Biochemist: A leucine juts from a loop near the target's N-terminus, close to a beta strand. That is our site, on a nuclear transport factor 2 family protein from Pseudomonadota.

The target sequence is: MSILEIPAPIRRYLHADASLELAQFSDCFTADAEVRDEGRTIHGVDAIVEWKRASRARYDYRVHPQSVARRGDTVTMQARVSGSFKGSPVDLTYRFELRDDRISKLEIH

The starting minibinder, 66 residues long, is: MELTLEEVKKLNAEFYVQLPDGKIYRAAYDSEDGYLIYQSEDDEETIYYFISDEEELKKFRYFLIN

A model of the two together, with the target as the first chain:
């Protein structure tokens, strides 16, 4: 159903992140993908998996999408993130770049 | 044909939602996560909006697509 088809790699990312099924990141990121978060740049899907595992070990949080905007291969998500960290809830912007129906770059601000 | 919010939550199909400003959008309800999702689209981009606030959802009107 087209309305429920938020870009598939974004849906897979959100599901894998929420469920801690992080091996599924190889299905949502390109092998050479980059993540930029908290002033760090993480290169490659294997490192991204470890980055997310570490993040989930440090914080108990939920991501609540507020909007997802797609323009070509750029997808921008506004999300409210709530959890066990200081400053919760916080509004974050996730900027995804897509390539070959996978995430090639993710920036979180 | 107009639907109630409770019918929309059980529909498992797309419908139209009309917001209080009168604008109408294609929408679906995600019963797993408890969101109304509606779509705005123009020539350059598609935007999906997520609403879970029951008080807001009660202000909207819902219609079958036919």
């Amino acid at each position: 159903m087209s309305i429920l088809e938020i870009p598939a790699p974004i849906r897979r990312y959100l599901h894998a992140d929420a469920s801690l099924e992080l091996a599924q990141f190889s299905d949502c990121f390109t092998a050479d993908a980059e993540v930029r978060d908290e002033g760090r740049t993480i290169h490659g899907v294997d490192a991204i998996v470890e980055w997310k595992r570490a993040s989930r070990a440090r914080y108990d949080y939920r991501v609540h999408p507020q909007s997802v905007a797609r323009r070509g291969d750029t997808v921008t998500m506004q999300a409210r993130v709530s959890g066990s960290f200081k400053g919760s809830p916080v509004d974050l912007t996730y900027r995804f770049e897509l390539r070959d129906d996978r995430i090639s770059k993710l920036e979180i601000h | 044909m107009e639907l109630t919010l409770e019918e929309v939550k059980k529909l498992n199909a797309e419908f139209y939602v009309q917001l209080p400003d009168g604008k109408i959008y294609r929408a679906a309800y995600d019963s797993e996560d408890g969101y109304l999702i509606y779509q705005s689209e123009d020539d350059e981009e598609t935007i999906y909006y997520f609403i879970s606030d029951e008080e807001e959802l009660k202000k909207f009107r819902y219609f079958l697509i036919n």

How do they meet?

Structural biologist: Every structure and every effect on binding here comes from computation, not experiment. The binder's fourth strand pairs with the target's strand, with backbone hydrogen bonds from binder T46, Y48 and F50 to target R70, V68 and Q66, respectively. Binder E14 and A28 meet the target loop at I3 and L4.

Biochemist: The first round is Q39R, in the binder's third strand, where the glutamine has no lasting target contact. Does it improve recognition?

Structural biologist: Yes, predicted recognition improves greatly. R39 hydrogen-bonds to the backbone of target L4, and binder I37 gains contact with target I6. Arginine's longer reach probably helps secure the loop. This design becomes the template, the best so far, on which further mutations are made.

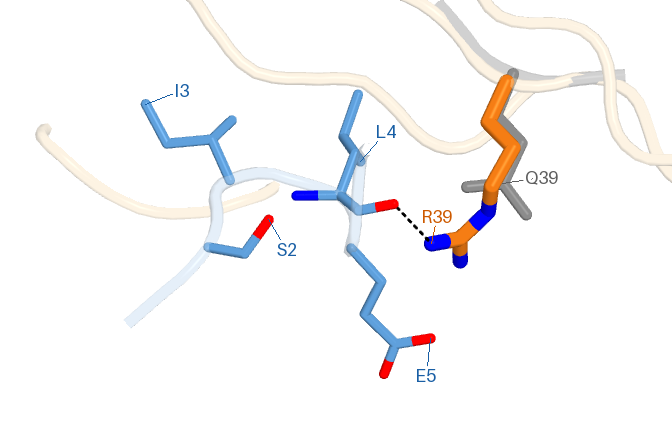
Q39R beside target S2, I3, L4 and E5, with the old side chain gray, the new one orange and target residues blue. Here and below, any dashes link polar atoms that lie close in one sampled model; the discussion ignores those that don't recur across predictions.

Biochemist: In the fourth strand, I47 touches target A69, while F50 lies against target I6 and P65 through V68. Is binding lost with I47W+F50R?

Structural biologist: Yes, predicted binding declines sharply, and no reliable bound arrangement emerges. Placing a charge on a largely nonpolar patch may be responsible, but the mutations can't be separated here.

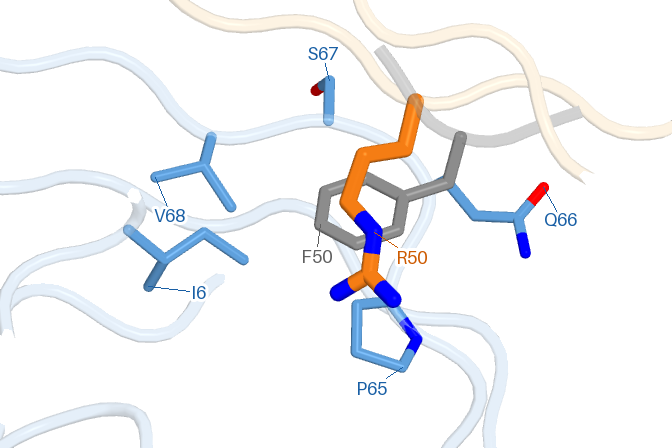
F50R with target I6 and P65 through V68.

Biochemist: Binder D33 sits in a loop without steady target contact. If D33F were made, would binding suffer?

Structural biologist: Yes, it would be expected to suffer. The phenylalanine finds no steady partner either, so the contacts don't explain the decline.

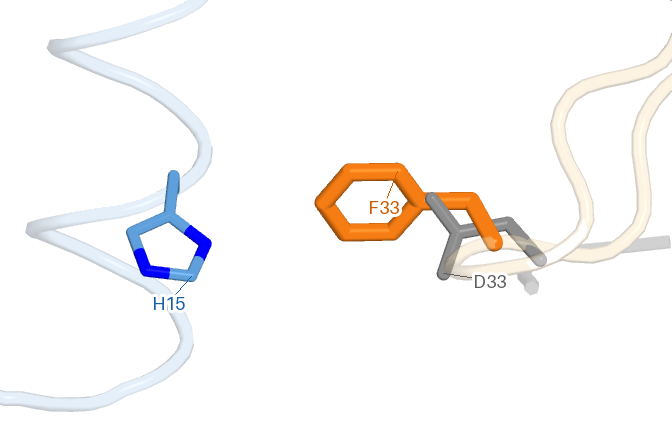
D33F with target H15.

Biochemist: T46W+F50L changes the residue paired with target R70 and the ring over target I6 and P65 through V68. Does it improve recognition?

Structural biologist: No, modelled recognition is far worse. Both positions keep their backbone bonds, but L50 no longer reaches target S67 or V68. Binder A28 loses target I3, and binder E44 loses its salt bridge to target R71. Leucine may cover too little surface, though the tryptophan could contribute.

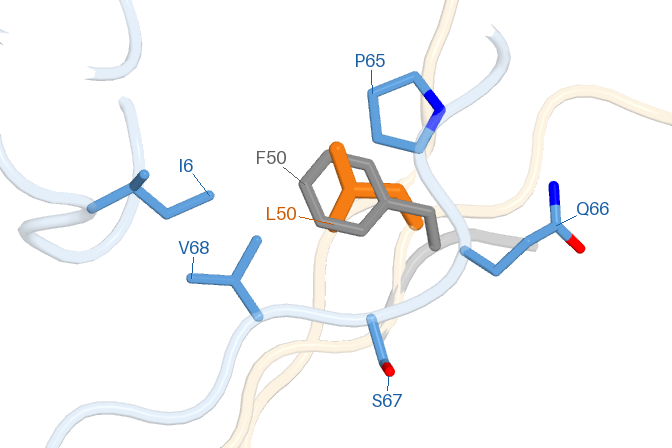
F50L with target I6 and P65 through V68.

Biochemist: Y35, in the binder's third strand, rests against target P65. Is binding lost with Y35W?

Structural biologist: Yes, computed binding declines. W35 still meets the proline, but binder Y48 loses its packing against target L4. The larger ring may shift the neighbouring fit.

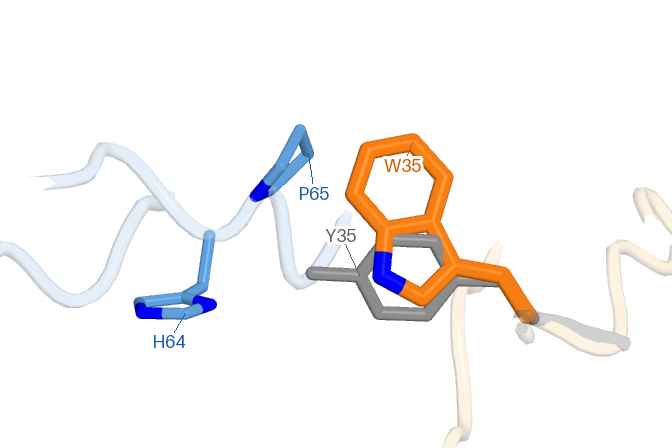
Y35W with target H64 and P65.

Biochemist: Y35H+E45F replaces that same tyrosine and a fourth-strand glutamate salt-bridged to target R71. Would binding suffer?

Structural biologist: Yes, severely, in the prediction. H35 leaves target P65, and F45 touches target R71 without pairing charges. Binder A28 and I37 also lose their contacts with the target loop. Either mutation could be behind the damage.

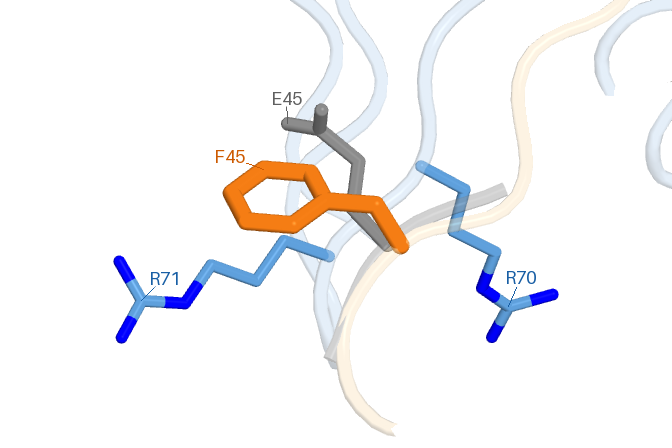
E45F with target R70 and R71.

Biochemist: Binder I37 touches target L4 and I6. Binder Y48 covers target L4 through P7 and V68, and hydrogen-bonds to the L4 and E5 backbone. Does I37L+Y48V improve recognition?

Structural biologist: No, predicted recognition worsens. L37 only grazes its partners. V48 keeps its strand pairing and touches target L4 and I6, but loses the hydrogen bonds to the loop. Tyrosine's reach and hydroxyl probably matter, although neither mutation is tested alone.

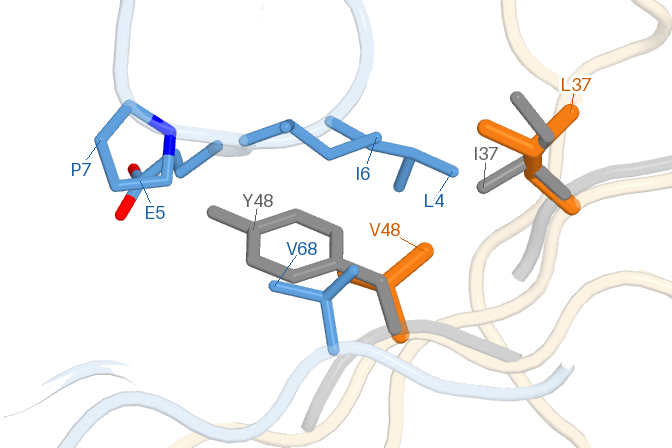
I37L+Y48V with target L4, E5, I6, P7 and V68.

Biochemist: I37R+R39K alters the isoleucine against target L4 and I6, and the arginine bonded to the L4 backbone. Is binding lost?

Structural biologist: Yes, modelled binding falls steeply. R37 merely brushes target L4, K39 brushes target I3 without making the hydrogen bond, and binder A28 loses I3. Charge probably suits these nonpolar side chains poorly, and lysine may lack arginine's bonding geometry.

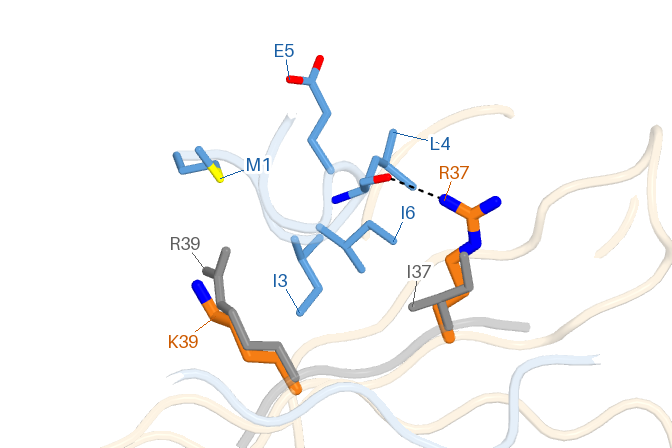
I37R+R39K with target M1 and I3 through I6.

Biochemist: F50A alone removes the ring lying over target I6 and P65 through V68. Would binding suffer?

Structural biologist: Yes, predicted binding would suffer greatly, and the binder can't be placed with confidence. Alanine can still form backbone hydrogen bonds, so this suggests that strand pairing needs the support of the ring's packing.

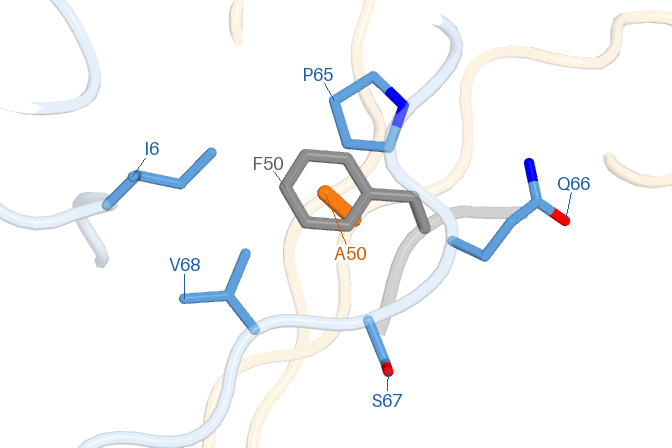
F50A with target I6 and P65 through V68.

Biochemist: Binder I47 leans on target A69. Does I47F give better recognition?

Structural biologist: No, computed recognition is much worse. F47 still touches A69, but binder A28, I37 and Y48 lose packing against target I3, I6 and L4, respectively. Extra bulk here may tilt the binder away from the loop.

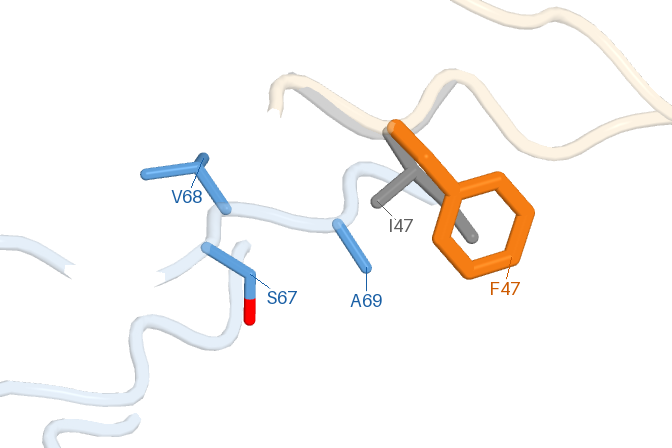
I47F with target S67, V68 and A69.

Biochemist: R26, in the binder's second strand, grazes target L4, and F50 spans target I6 and the strand. Is binding lost with R26M+F50A?

Structural biologist: Yes, predicted binding drops heavily, with no trustworthy complex. F50A does that by itself, so we learn little about the methionine.

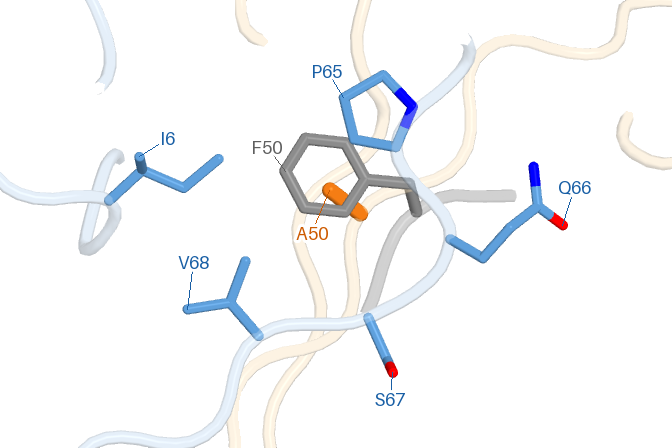
F50A with target I6 and P65 through V68.

Biochemist: E44P+F50L replaces the loop glutamate salt-bridged to target R71, along with that same ring. Would binding suffer?

Structural biologist: Yes, a large loss is expected. P44 has no steady partner, and L50 keeps its backbone bond but packs only against target I6 and S67. Binder D30 and E32 gain salt bridges to target R11, while binder E14, A28 and I37 lose loop contacts. The binder seems to shift, and the new charge pairs apparently don't compensate.

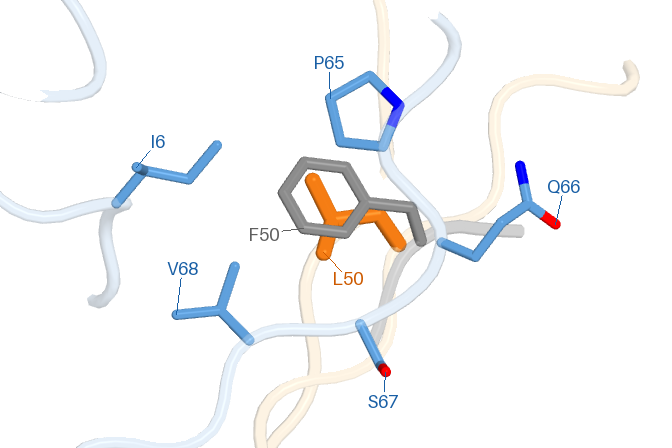
F50L with target I6 and P65 through V68.

Biochemist: Binder E14, in a loop, touches target L4 in the template and hydrogen-bonds to its backbone. F50 covers the patch around target I6. Does E14I+F50R improve recognition?

Structural biologist: No, predicted recognition is far poorer, and the binder's position is uncertain. That echoes the earlier round containing F50R, though E14I may add harm of its own.

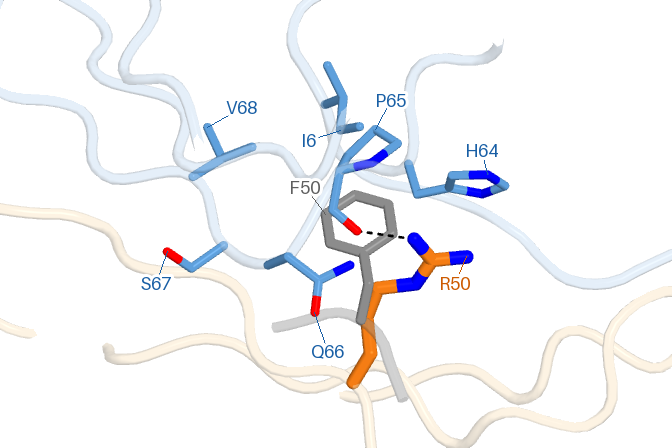
F50R with target I6 and H64 through V68.

Biochemist: E14F alone replaces that glutamate at target L4. Is binding lost?

Structural biologist: Yes, modelled binding declines greatly. F14 lies against target I3 and L4, but the hydrogen bond is gone. A bulky nonpolar ring may be a poor partner for the loop's exposed backbone.

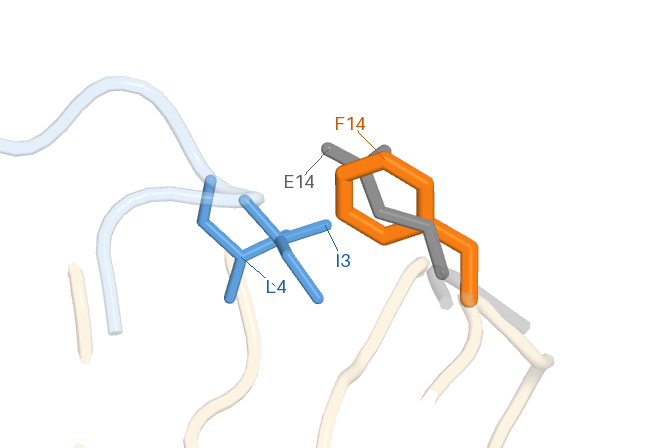
E14F with target I3 and L4.

Biochemist: Binder Y38, in the third strand, skims target L4, and I47 meets target A69. If Y38W+I47Q were made, would binding suffer?

Structural biologist: Yes, computed binding would suffer badly. Both new residues keep the old contacts, which leaves the result unexplained. Losing isoleucine's strand-favoring beta branch is one possibility, and tryptophan's bulk another.

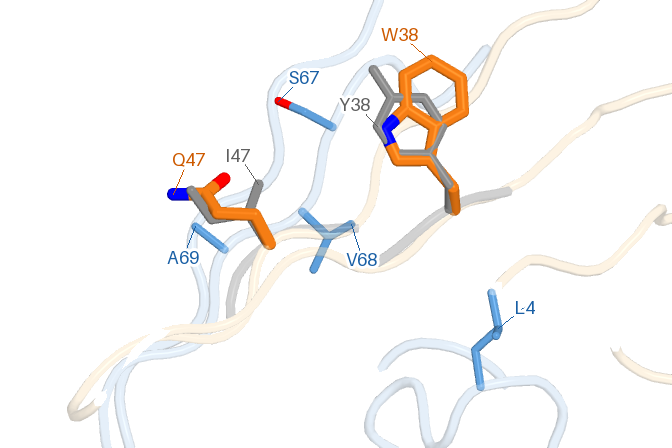
Y38W+I47Q with target L4, S67, V68 and A69.

Biochemist: E44G+I47T changes the glutamate paired with target R71 and the isoleucine on target A69. Does it improve recognition?

Structural biologist: Yes, predicted recognition improves, and both mutations join Q39R in the template. G44 only brushes target R70 and R71, while T47 keeps the A69 contact. Binder D43 gains a backbone hydrogen bond to target R71, and binder E45 now touches A69. Glycine may let the loop settle while threonine preserves a compact, beta-branched shape, but neither can be credited alone.

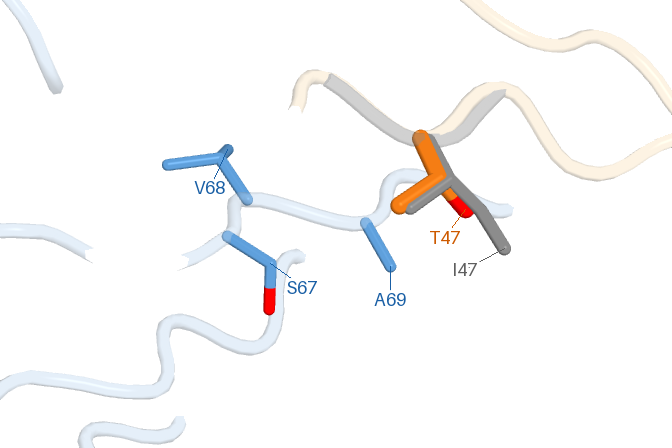
I47T with target S67, V68 and A69.

Biochemist: On this template, binder D33 still has no steady target contact. Is binding lost with D33F?

Structural biologist: Yes, predicted binding declines. F33 gains no lasting contact, binder I37 loses target I6, and binder R39 loses its bond to target L4. The effect appears to be indirect.

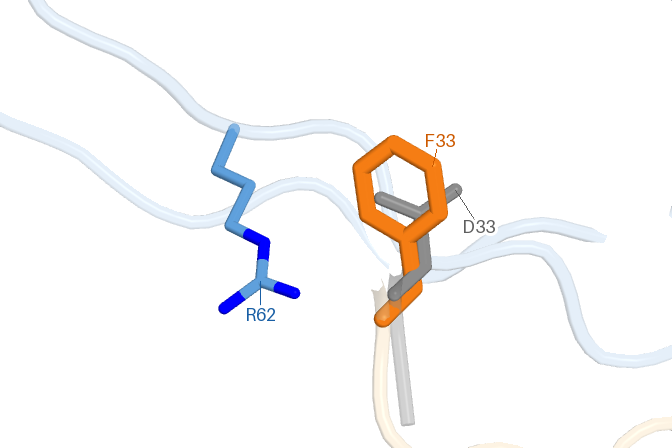
D33F with target R62.

Biochemist: Which design comes out best overall?

Structural biologist: Q39R+E44G+I47T, which has a confidently modelled interface and is predicted to bind far better than the start.

Its sequence is: MELTLEEVKKLNAEFYVQLPDGKIYRAAYDSEDGYLIYRSEDDGETTYYFISDEEELKKFRYFLIN

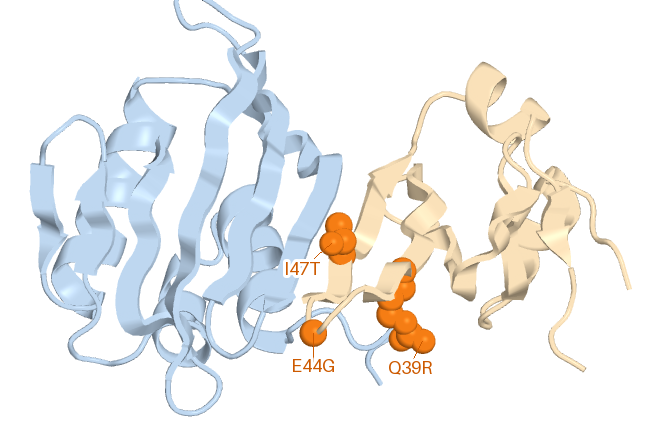
The whole final complex, with the target pale blue, the binder pale orange and the side chains that differ from the start as orange spheres.

Biochemist: So what does this target want from a binder?

Structural biologist: The predictions favor a strand that pairs with target Q66, V68 and R70 through binder positions 50, 48 and 46, supported by aromatic side chains. The evidence is clearest for F50, across target P65 through V68, while Y48 appears to tie the strand to the N-terminal loop. At that loop, they favor nonpolar I37 against target L4 and I6, R39 reaching the L4 backbone, and glutamate over phenylalanine at binder position 14. Tyrosine at 35 suits target P65. Opposite target A69, they favor a compact, beta-branched residue at 47, with threonine alongside glycine at 44 doing best.

They disfavor shrinking or charging F50, putting larger rings at 35 or 47, and placing phenylalanine at 33, even though that position has no steady contact with the target.